Q: What are the two sequences here?
The target, a cyanobacterial protein annotated as cytochrome P450 (possibly one domain of it): MFQDPTQGAIAPTHSPAPLPEHNYEYGRHMLFGTLSFVQITIKLLHKLNYAEPNDWSRPLPTGQPNEVMAILTKKVRID
The starting binder, a nanobody: QVQLQESGGGLVQPGGSLRLSCAASGSVSRNNIMGWYRQTPGNQRELVATIFFNGRIYYADSLKGRFTISRENAENTVYLQMNSLKPEDTAIYYCKYIEFGRGRDYYDYWGQGTQVTVSS

Structure prediction before any mutation:
Amino acid sequence: MFQDPTQGAIAPTHSPAPLPEHNYEYGRHMLFGTLSFVQITIKLLHKLNYAEPNDWSRPLPTGQPNEVMAILTKKVRID
Amino acid sequence: QVQLQESGGGLVQPGGSLRLSCAASGSVSRNNIMGWYRQTPGNQRELVATIFFNGRIYYADSLKGRFTISRENAENTVYLQMNSLKPEDTAIYYCKYIEFGRGRDYYDYWGQGTQVTVSS
Repeated sequence: MFQDPTQGAIAPTHSPAPLPEHNYEYGRHMLFGTLSFVQITIKLLHKLNYAEPNDWSRPLPTGQPNEVMAILTKKVRID
Repeated sequence: QVQLQESGGGLVQPGGSLRLSCAASGSVSRNNIMGWYRQTPGNQRELVATIFFNGRIYYADSLKGRFTISRENAENTVYLQMNSLKPEDTAIYYCKYIEFGRGRDYYDYWGQGTQVTVSS
């Protein structure tokens, strides 16, 4: 006489463990150029999903002829 | 929120020197642009010099070599060293502070001005 060893495995998974925390840092991008260059670059970075256009400052004249700058403060993952 | 106090103006002979100071206080951030402008009666304020929070400096072309802007970040103070002064440098000198907010906005603050008079 033999016994059937078909006792089922304990099912179900528990909730997944929390994901590990990641290290972040804040930085600033300073973008200098003609108004056209600055505007086009902001649009390209948006197309690449890097930053929203409204996250950039308005263009600020630098004091050099035909030069403006804009600033983006951005949080980035470093690990 | 930001207050600016200029000092160091006065009367000086042609060829002389002055050093202007501008101290920023209140809700000052490290991410700012500071500079000096000057104004004669009946004219718009004109840029003299600017210093960015990353250390970039700009001078108006006509003043290059005679004026030097510098910054002491621990005290939020900028200086304008003015050498070889000429009568045409006579003006009210204003300190300017620009603070970047989040997103699109930036905000300008102006000092009360300090008089520089270059006369024999």
Where do they meet?

A: Residues are numbered straight along each chain as shown, not by an antibody scheme. The target offers a greasy strand surface (Met30, Phe32, Met69, Ile71), with Arg28 and Glu67 adding charge, and a loop from Trp56 to Gln64 that includes Arg58 and Leu60. In the starting binder, CDR1 Asn31 hydrogen-bonds to target Arg28. CDR2 lays Phe52 and Phe53 on the strands, pairs Arg56 with target Glu67 and sets Tyr58 against Gly63 and Gln64. CDR3 places Phe100 among Ser57, Leu60, Met69 and Ile71, while Arg104, Asp105 and Tyr106 engage target Arg58. All of this, the structures and the verdicts on binding alike, is computed by structure prediction; none of it is measured.

Q: The first candidate has three mutations: proline in place of Phe53 and valine in place of Tyr58, both in CDR2, and valine in place of Ile98 in CDR3. How does it compare with the starting design?

A: It is a far better predicted binder, and all three mutations carry forward into the new parent. Yet the contacts shrink. Phe53 touches target Arg28, Met30 and Ile71, while Pro53 keeps only Met30. Val58 still rests on Gly63 and Gln64 but loses the side-chain hydrogen bond to Gly63's backbone. Ile98 packs on Leu60; Val98 has no steady partner. The contacts don't explain the gain, and with three changes at once none can be credited alone.

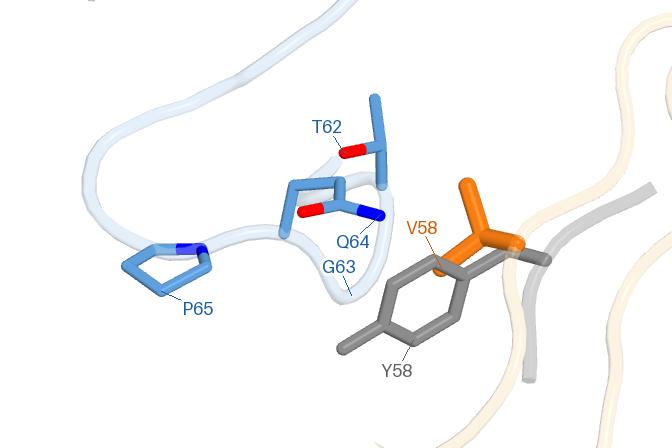
Valine in place of Tyr58, with the old side chain in gray, the new one in orange and target residues Thr62, Gly63, Gln64 and Pro65 in blue. The close-ups each come from a single predicted structure, whose polar contacts are dashed; the text counts only contacts that most of the models share.

Q: Next, a single mutation in CDR1: valine in place of Ile33, which only grazes target Leu60 and Met69. Does losing one carbon matter?

A: It is expected to help, and Val33 joins the parent. The shorter side chain now packs properly on Leu60. Around it, Phe100 also regains Leu60, Asn31 reaches Ile71, and Arg104 adds a backbone-to-backbone hydrogen bond with target Asn54. A plausible reading is that the slightly smaller side chain lets the loops settle closer. As the only change, it can take the credit.

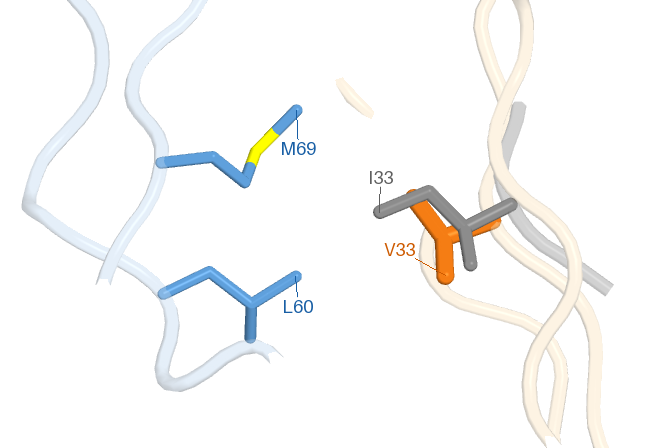
Valine in place of Ile33, shown with target residues Leu60 and Met69.

Q: Now serine in place of Asn31 in CDR1, together with leucine in place of Phe52 in CDR2. Asn31 packs on target Arg28 and Ile71; Phe52 covers Phe32, Thr62 and Met69. What happens?

A: This candidate scores level with the parent, which stays as it is. Ser31 hydrogen-bonds to Arg28 but lets go of Ile71, and Leu52 keeps only Thr62. Neighbours partly make up for it: Pro53 picks up Met69 and the binder's Asn54 picks up Phe32, though Val33 loses Leu60 and Arg56 loses Phe32. Gains and losses may roughly cancel, but the pair can't be separated.

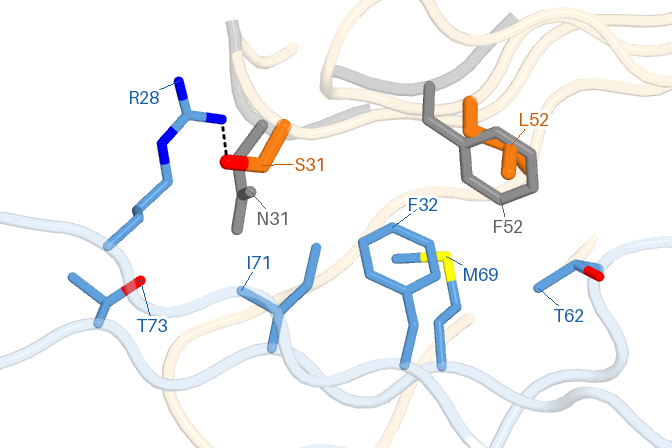
Leucine in place of Phe52 and serine in place of Asn31, near target residues Arg28, Phe32, Thr62, Met69, Ile71 and Thr73.

Q: The next candidate combines aspartate in place of Arg30 and glycine in place of Asn31, both in CDR1, with valine in place of Arg104 in CDR3. How does that fare?

A: It scores below the parent, so none of the three is kept. Asp30 still makes the backbone hydrogen bond to target Arg28 that Arg30 makes, and Gly31 adds another, but Gly31 has no side chain to pack on Arg28 or Ile71. Val104 still packs on target Asn54 and Arg58, yet loses the backbone hydrogen bond to Asn54. Phe100 also slips off Leu60. Lost side-chain packing is one likely cause; which mutation matters most is unclear.

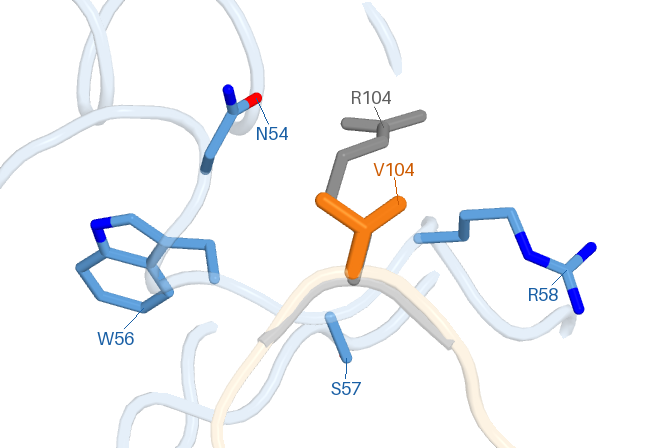
Valine in place of Arg104, with target residues Asn54, Trp56, Ser57 and Arg58.

Q: What about lysine in place of Ile57 in CDR2 and glutamate in place of Asp108 in CDR3? Neither original residue has a steady contact with the target.

A: No real difference is predicted, and the parent is unchanged. Lys57 still touches nothing, and Glu108 only just reaches Leu60. Elsewhere, Asp105 loses its salt bridge with target Arg58 while Tyr106 gains a hydrogen bond to that same arginine, and Val98 finds Leu60 as Asn31 leaves Ile71. The likely reason for the flat result is that both mutations sit outside the main contact surface.

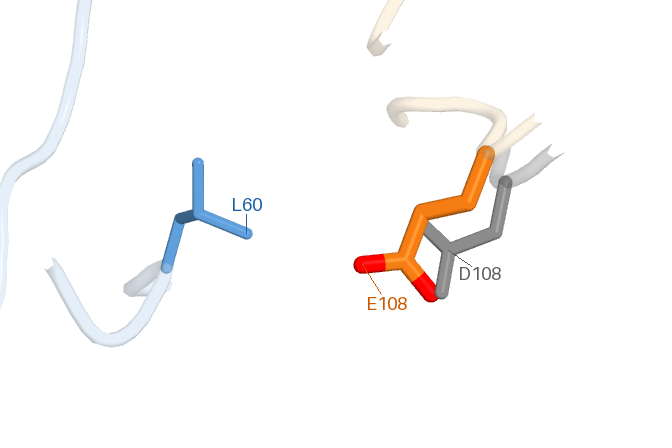
Glutamate in place of Asp108, with target residue Leu60.

Q: Another pair away from the target: threonine in place of Val28 in CDR1 and lysine in place of Glu99 in CDR3. Same story?

A: No, this candidate is a better predicted binder, and both mutations enter the parent. Neither Thr28 nor Lys99 touches the target, just as Val28 and Glu99 don't. The one recorded gain is Phe52 packing on Met30. That is thin evidence for a cause, so the contacts leave the improvement largely unexplained, and the two mutations share it.

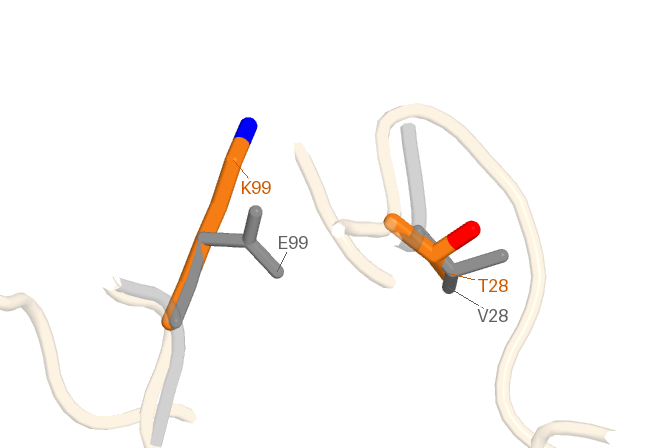
Threonine in place of Val28 and lysine in place of Glu99, with no target residue close enough to be drawn.

Q: Then two CDR3 mutations: glycine in place of Phe100, which sits among Ser57, Leu60, Met69 and Ile71, and isoleucine in place of Arg104, which holds target Asn54 and Arg58. What is the prediction?

A: A far poorer binder, and the parent stands. The prediction doesn't settle on a reliable placement for this candidate, so its new contacts can't be read. Glycine has no side chain to replace the large aromatic ring of Phe100, which probably contributes, but Ile104 changes at the same time and the blame can't be divided.

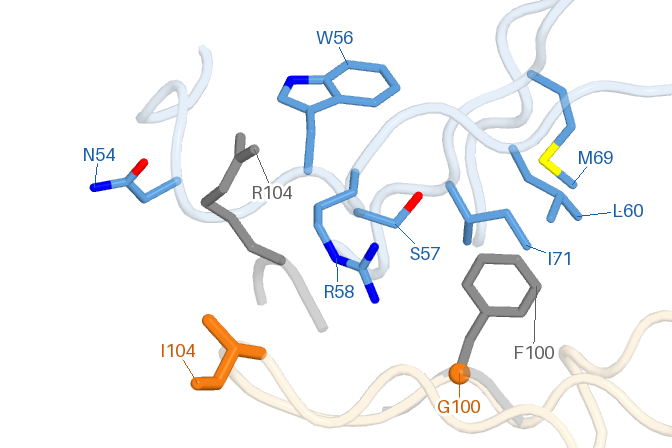
Isoleucine in place of Arg104 and glycine in place of Phe100, laid onto the parent's pose beside target residues Asn54, Trp56, Ser57, Arg58, Leu60, Met69 and Ile71.

Q: Here Tyr replaces Asn31, and methionine replaces both Phe100 and Arg102. In the current parent, Asn31 hydrogen-bonds to target Arg28 and Thr73, and Arg102 packs on Tyr26. Can methionine stand in for the phenylalanine?

A: Not in this company: the candidate scores below the parent and is dropped. Met100 holds only Ile71, losing Ser57, Leu60 and Met69. Tyr31 packs on Arg28 but gives up both hydrogen bonds, Met102 trades Tyr26 for Thr73, and Phe52 loses Met30. The thinner CDR3 packing is a reasonable suspect, though three mutations share the result.

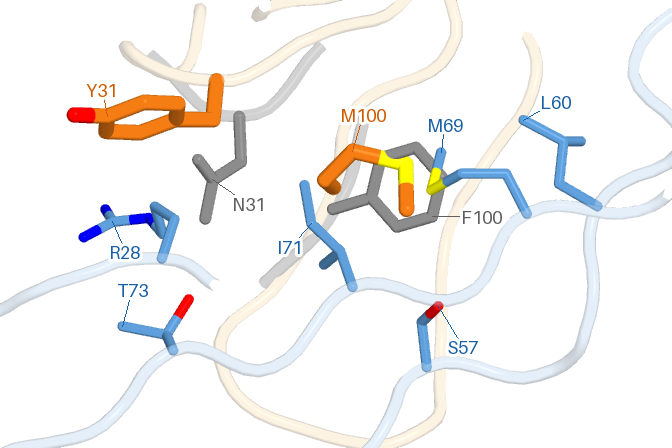
Methionine in place of Phe100 and tyrosine in place of Asn31, near target residues Arg28, Ser57, Leu60, Met69, Ile71 and Thr73.

Q: Next come tyrosine in place of Phe52 and histidine in place of Arg104. Tyrosine keeps the ring and adds a hydroxyl. Is that enough?

A: The pair is expected to hurt badly, and the parent keeps Phe52 and Arg104. On paper the new residues look busy. Tyr52 keeps all of Phe52's packing and adds a hydrogen bond to the backbone of Thr62; His104 keeps its backbone bonds and gains one to the backbone of Trp56. But His104 no longer packs on target Asn54, Val33 loses Leu60, and Gly103 loses its backbone hydrogen bond with Ser57. Those losses may outweigh the new polar contacts, with neither mutation singled out.

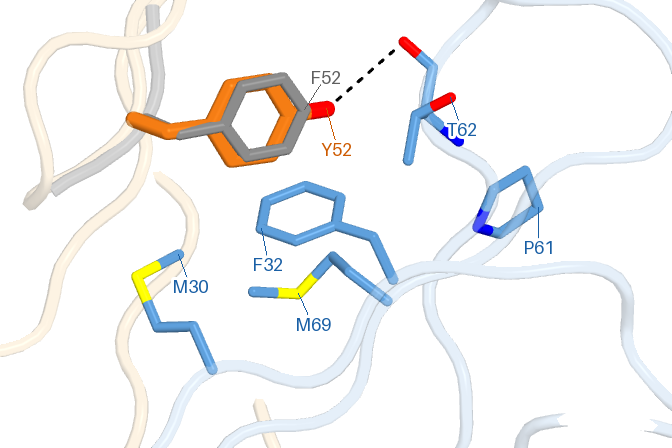
Tyrosine in place of Phe52, with target residues Met30, Phe32, Pro61, Thr62 and Met69.

Q: Now histidine in place of Pro53, which packs on Met30, and isoleucine in place of Val98, which restores the starting residue. Better or worse?

A: This is a poorer predicted binder, so Pro53 and Val98 remain. The direct contacts actually grow: His53 packs on Arg28 and Met30 and hydrogen-bonds to Arg28, while Ile98 packs on Leu60, which Val98 only brushes. Asn31 also packs on Arg28, but Val33 loses Leu60. That single loss is a weak explanation, and the contacts don't really account for the drop.

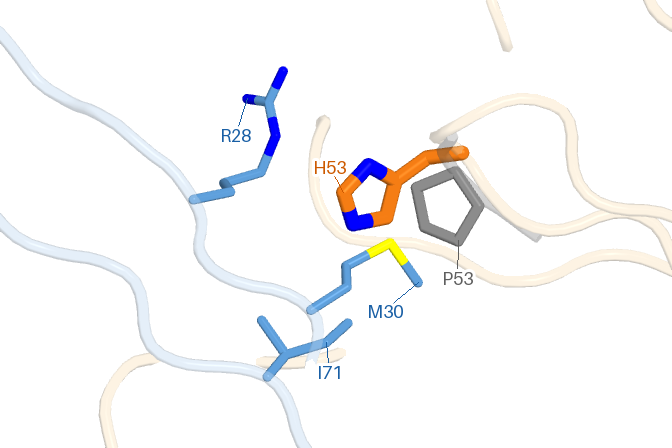
Histidine in place of Pro53, with target residues Arg28, Met30 and Ile71.

Q: One mutation alone: glycine in place of Arg102 in CDR3. Does the packing on target Tyr26 count for much?

A: Apparently not, since the candidate scores about the same as the parent, which is retained. Gly102 leaves Tyr26 and comes only marginally near Asp55. Because nothing else is mutated, the inference is fairly direct: the Arg102 side chain adds little to predicted binding.

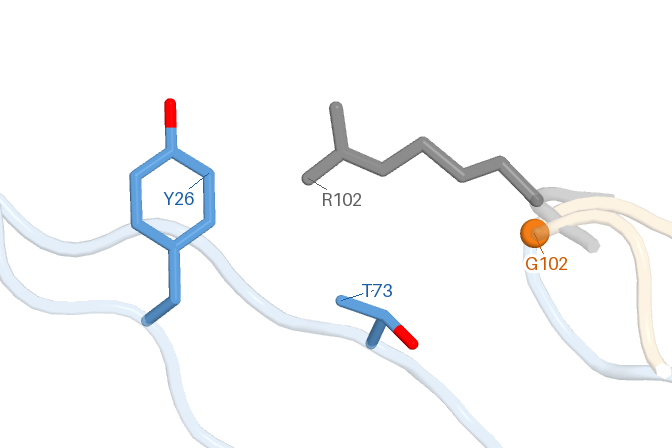
Glycine in place of Arg102, with target residues Tyr26 and Thr73.

Q: Another single mutation: tyrosine in place of Phe100. It is the same ring plus one hydroxyl. How sensitive is this spot?

A: Very: this is a far poorer predicted binder, and Phe100 stays. Tyr100 still packs on Ser57 and Ile71 but loses Leu60 and Met69. The likely reason is that the polar hydroxyl sits poorly among these greasy side chains. No other mutation muddies the comparison.

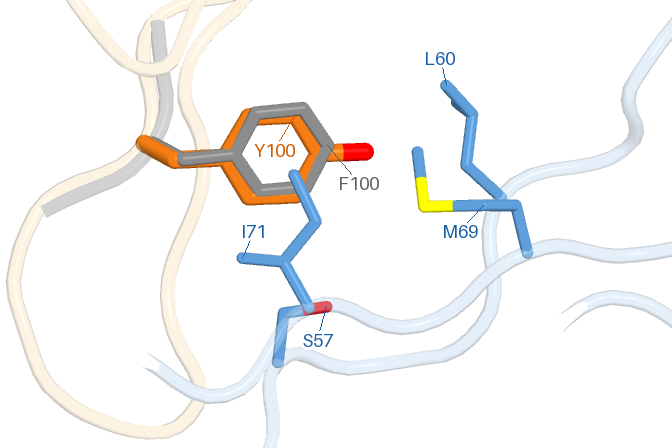
Tyrosine in place of Phe100, with target residues Ser57, Leu60, Met69 and Ile71.

Q: The next candidate has aspartate in place of the binder's Asn54, phenylalanine in place of Arg56, and leucine in place of Phe100. Asn54 packs on Met30, and Arg56 packs on Phe32 and pairs with Glu67. What follows?

A: A large predicted loss, with nothing carried forward. Asp54 gains a salt bridge with target Arg28, but Phe56 can't keep the one with Glu67, and Leu100 holds only Ile71. Asn31 loses its hydrogen bonds to Arg28 and Thr73, and Val33 loses Leu60. Losing a charge pair and an aromatic ring together plausibly costs more than one new salt bridge returns, but the shares are unknown.

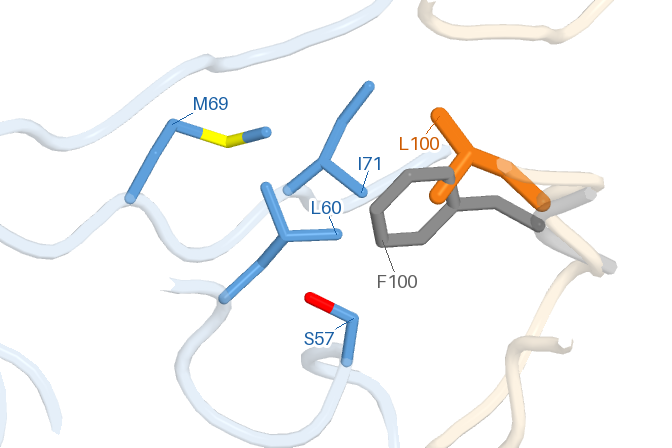
Leucine in place of Phe100, with target residues Ser57, Leu60, Met69 and Ile71.

Q: Back to position 53, with methionine in place of Pro53 as the only mutation. Does a long, flexible, greasy side chain suit it?

A: It neither helps nor hurts noticeably, so the parent keeps proline. Met53 moves from target Met30 to Arg28, and Gly103 loses its backbone hydrogen bond with Ser57. One hydrophobic residue replaces another here, which may be why the site tolerates the swap.

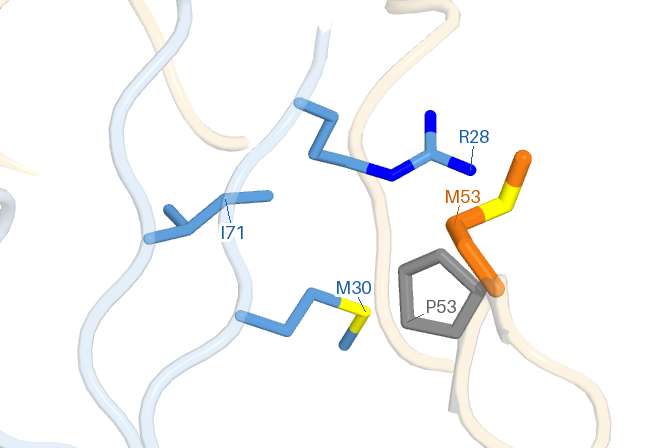
Methionine in place of Pro53, with target residues Arg28, Met30 and Ile71.

Q: Now leucine in place of both the binder's Asn54 and Gly103. Gly103 makes a backbone hydrogen bond with Ser57. Is there room for a side chain?

A: The candidate scores far below the parent and is rejected. Leu54 still packs on Met30, but Leu103 loses the bond to Ser57 and barely meets target Asn54. Phe100 drops Leu60, and Arg104 drops its backbone bond to Asn54. Bulk at position 103 may push the loop away, though the double change leaves that unproven.

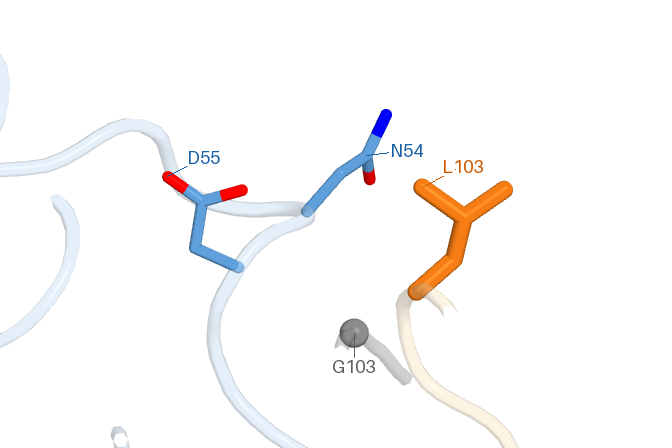
Leucine in place of Gly103, with target residues Asn54 and Asp55.

Q: And glycine in place of Val58 with leucine in place of Arg102?

A: That is a poorer predicted binder, and the parent is untouched. Gly58 loses Val58's packing on Gly63 and Gln64, while Leu102 swaps Tyr26 for Thr73. The missing side chain at position 58 is a likely contributor, but the two mutations are not tested apart.

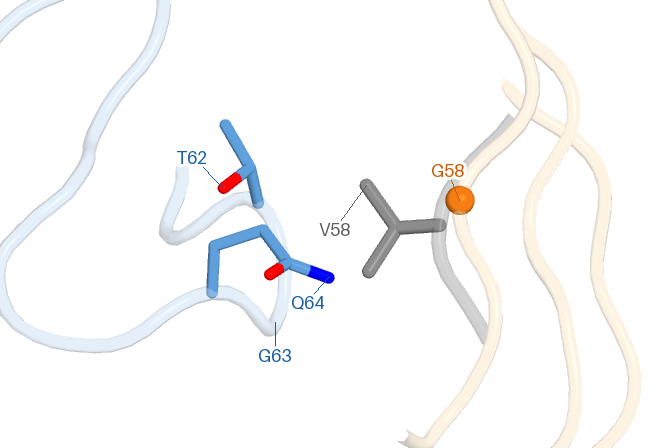
Glycine in place of Val58, with target residues Thr62, Gly63 and Gln64.

Q: Which design ends up best overall?

A: The one carrying Thr28, Val33, Pro53, Val58, Val98 and Lys99, which is predicted to bind far better than the starting design.
The final binder: QVQLQESGGGLVQPGGSLRLSCAASGSTSRNNVMGWYRQTPGNQRELVATIFPNGRIVYADSLKGRFTISRENAENTVYLQMNSLKPEDTAIYYCKYVKFGRGRDYYDYWGQGTQVTVSS

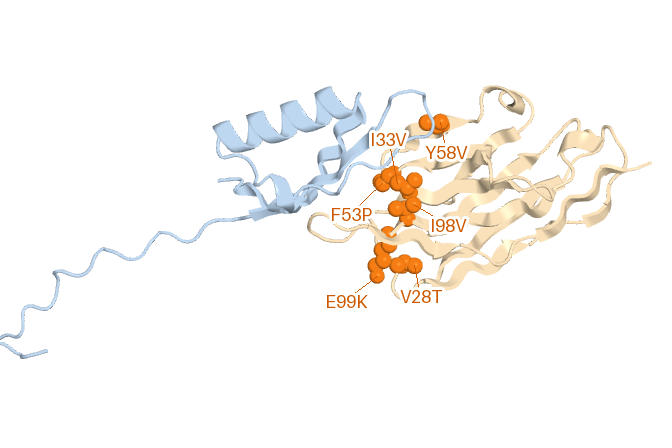
The whole final complex, with the target in pale blue, the binder in pale orange and the side chains that differ from the start as orange spheres.

Q: So what does this target want from a binder?

A: The predictions favor a large, purely hydrophobic ring at position 100, set among Ser57, Leu60, Met69 and Ile71. Tyrosine alone costs a great deal there, and every candidate with glycine, methionine or leucine also falls, though in mixed company. Position 33 favors valine over isoleucine, beside Leu60.

The rest is less certain. Position 58 seems to want a modest side chain against Gly63 and Gln64: valine arrives with a large gain, and glycine with a loss. Keeping Arg56 opposite Glu67, Gly103 beside Ser57 and Arg104 near target Asn54 and Arg58 looks prudent, since every candidate that changes them drops, always with other mutations present. The same caution covers the binder's Asn54. At position 52, leucine appears in a neutral pair and tyrosine in a very poor one, so a hydrophobic residue is the safer choice. At position 31, serine comes with no change, glycine and tyrosine with losses.

Some places are forgiving: proline and methionine are about equal at position 53, and Arg102 can become glycine at little predicted cost. Thr28 and Lys99 come with a gain despite touching nothing, a reminder that contacts don't tell everything. Above all, avoid trading greasy packing for extra polar contacts: several candidates gain hydrogen bonds or a salt bridge and still score lower.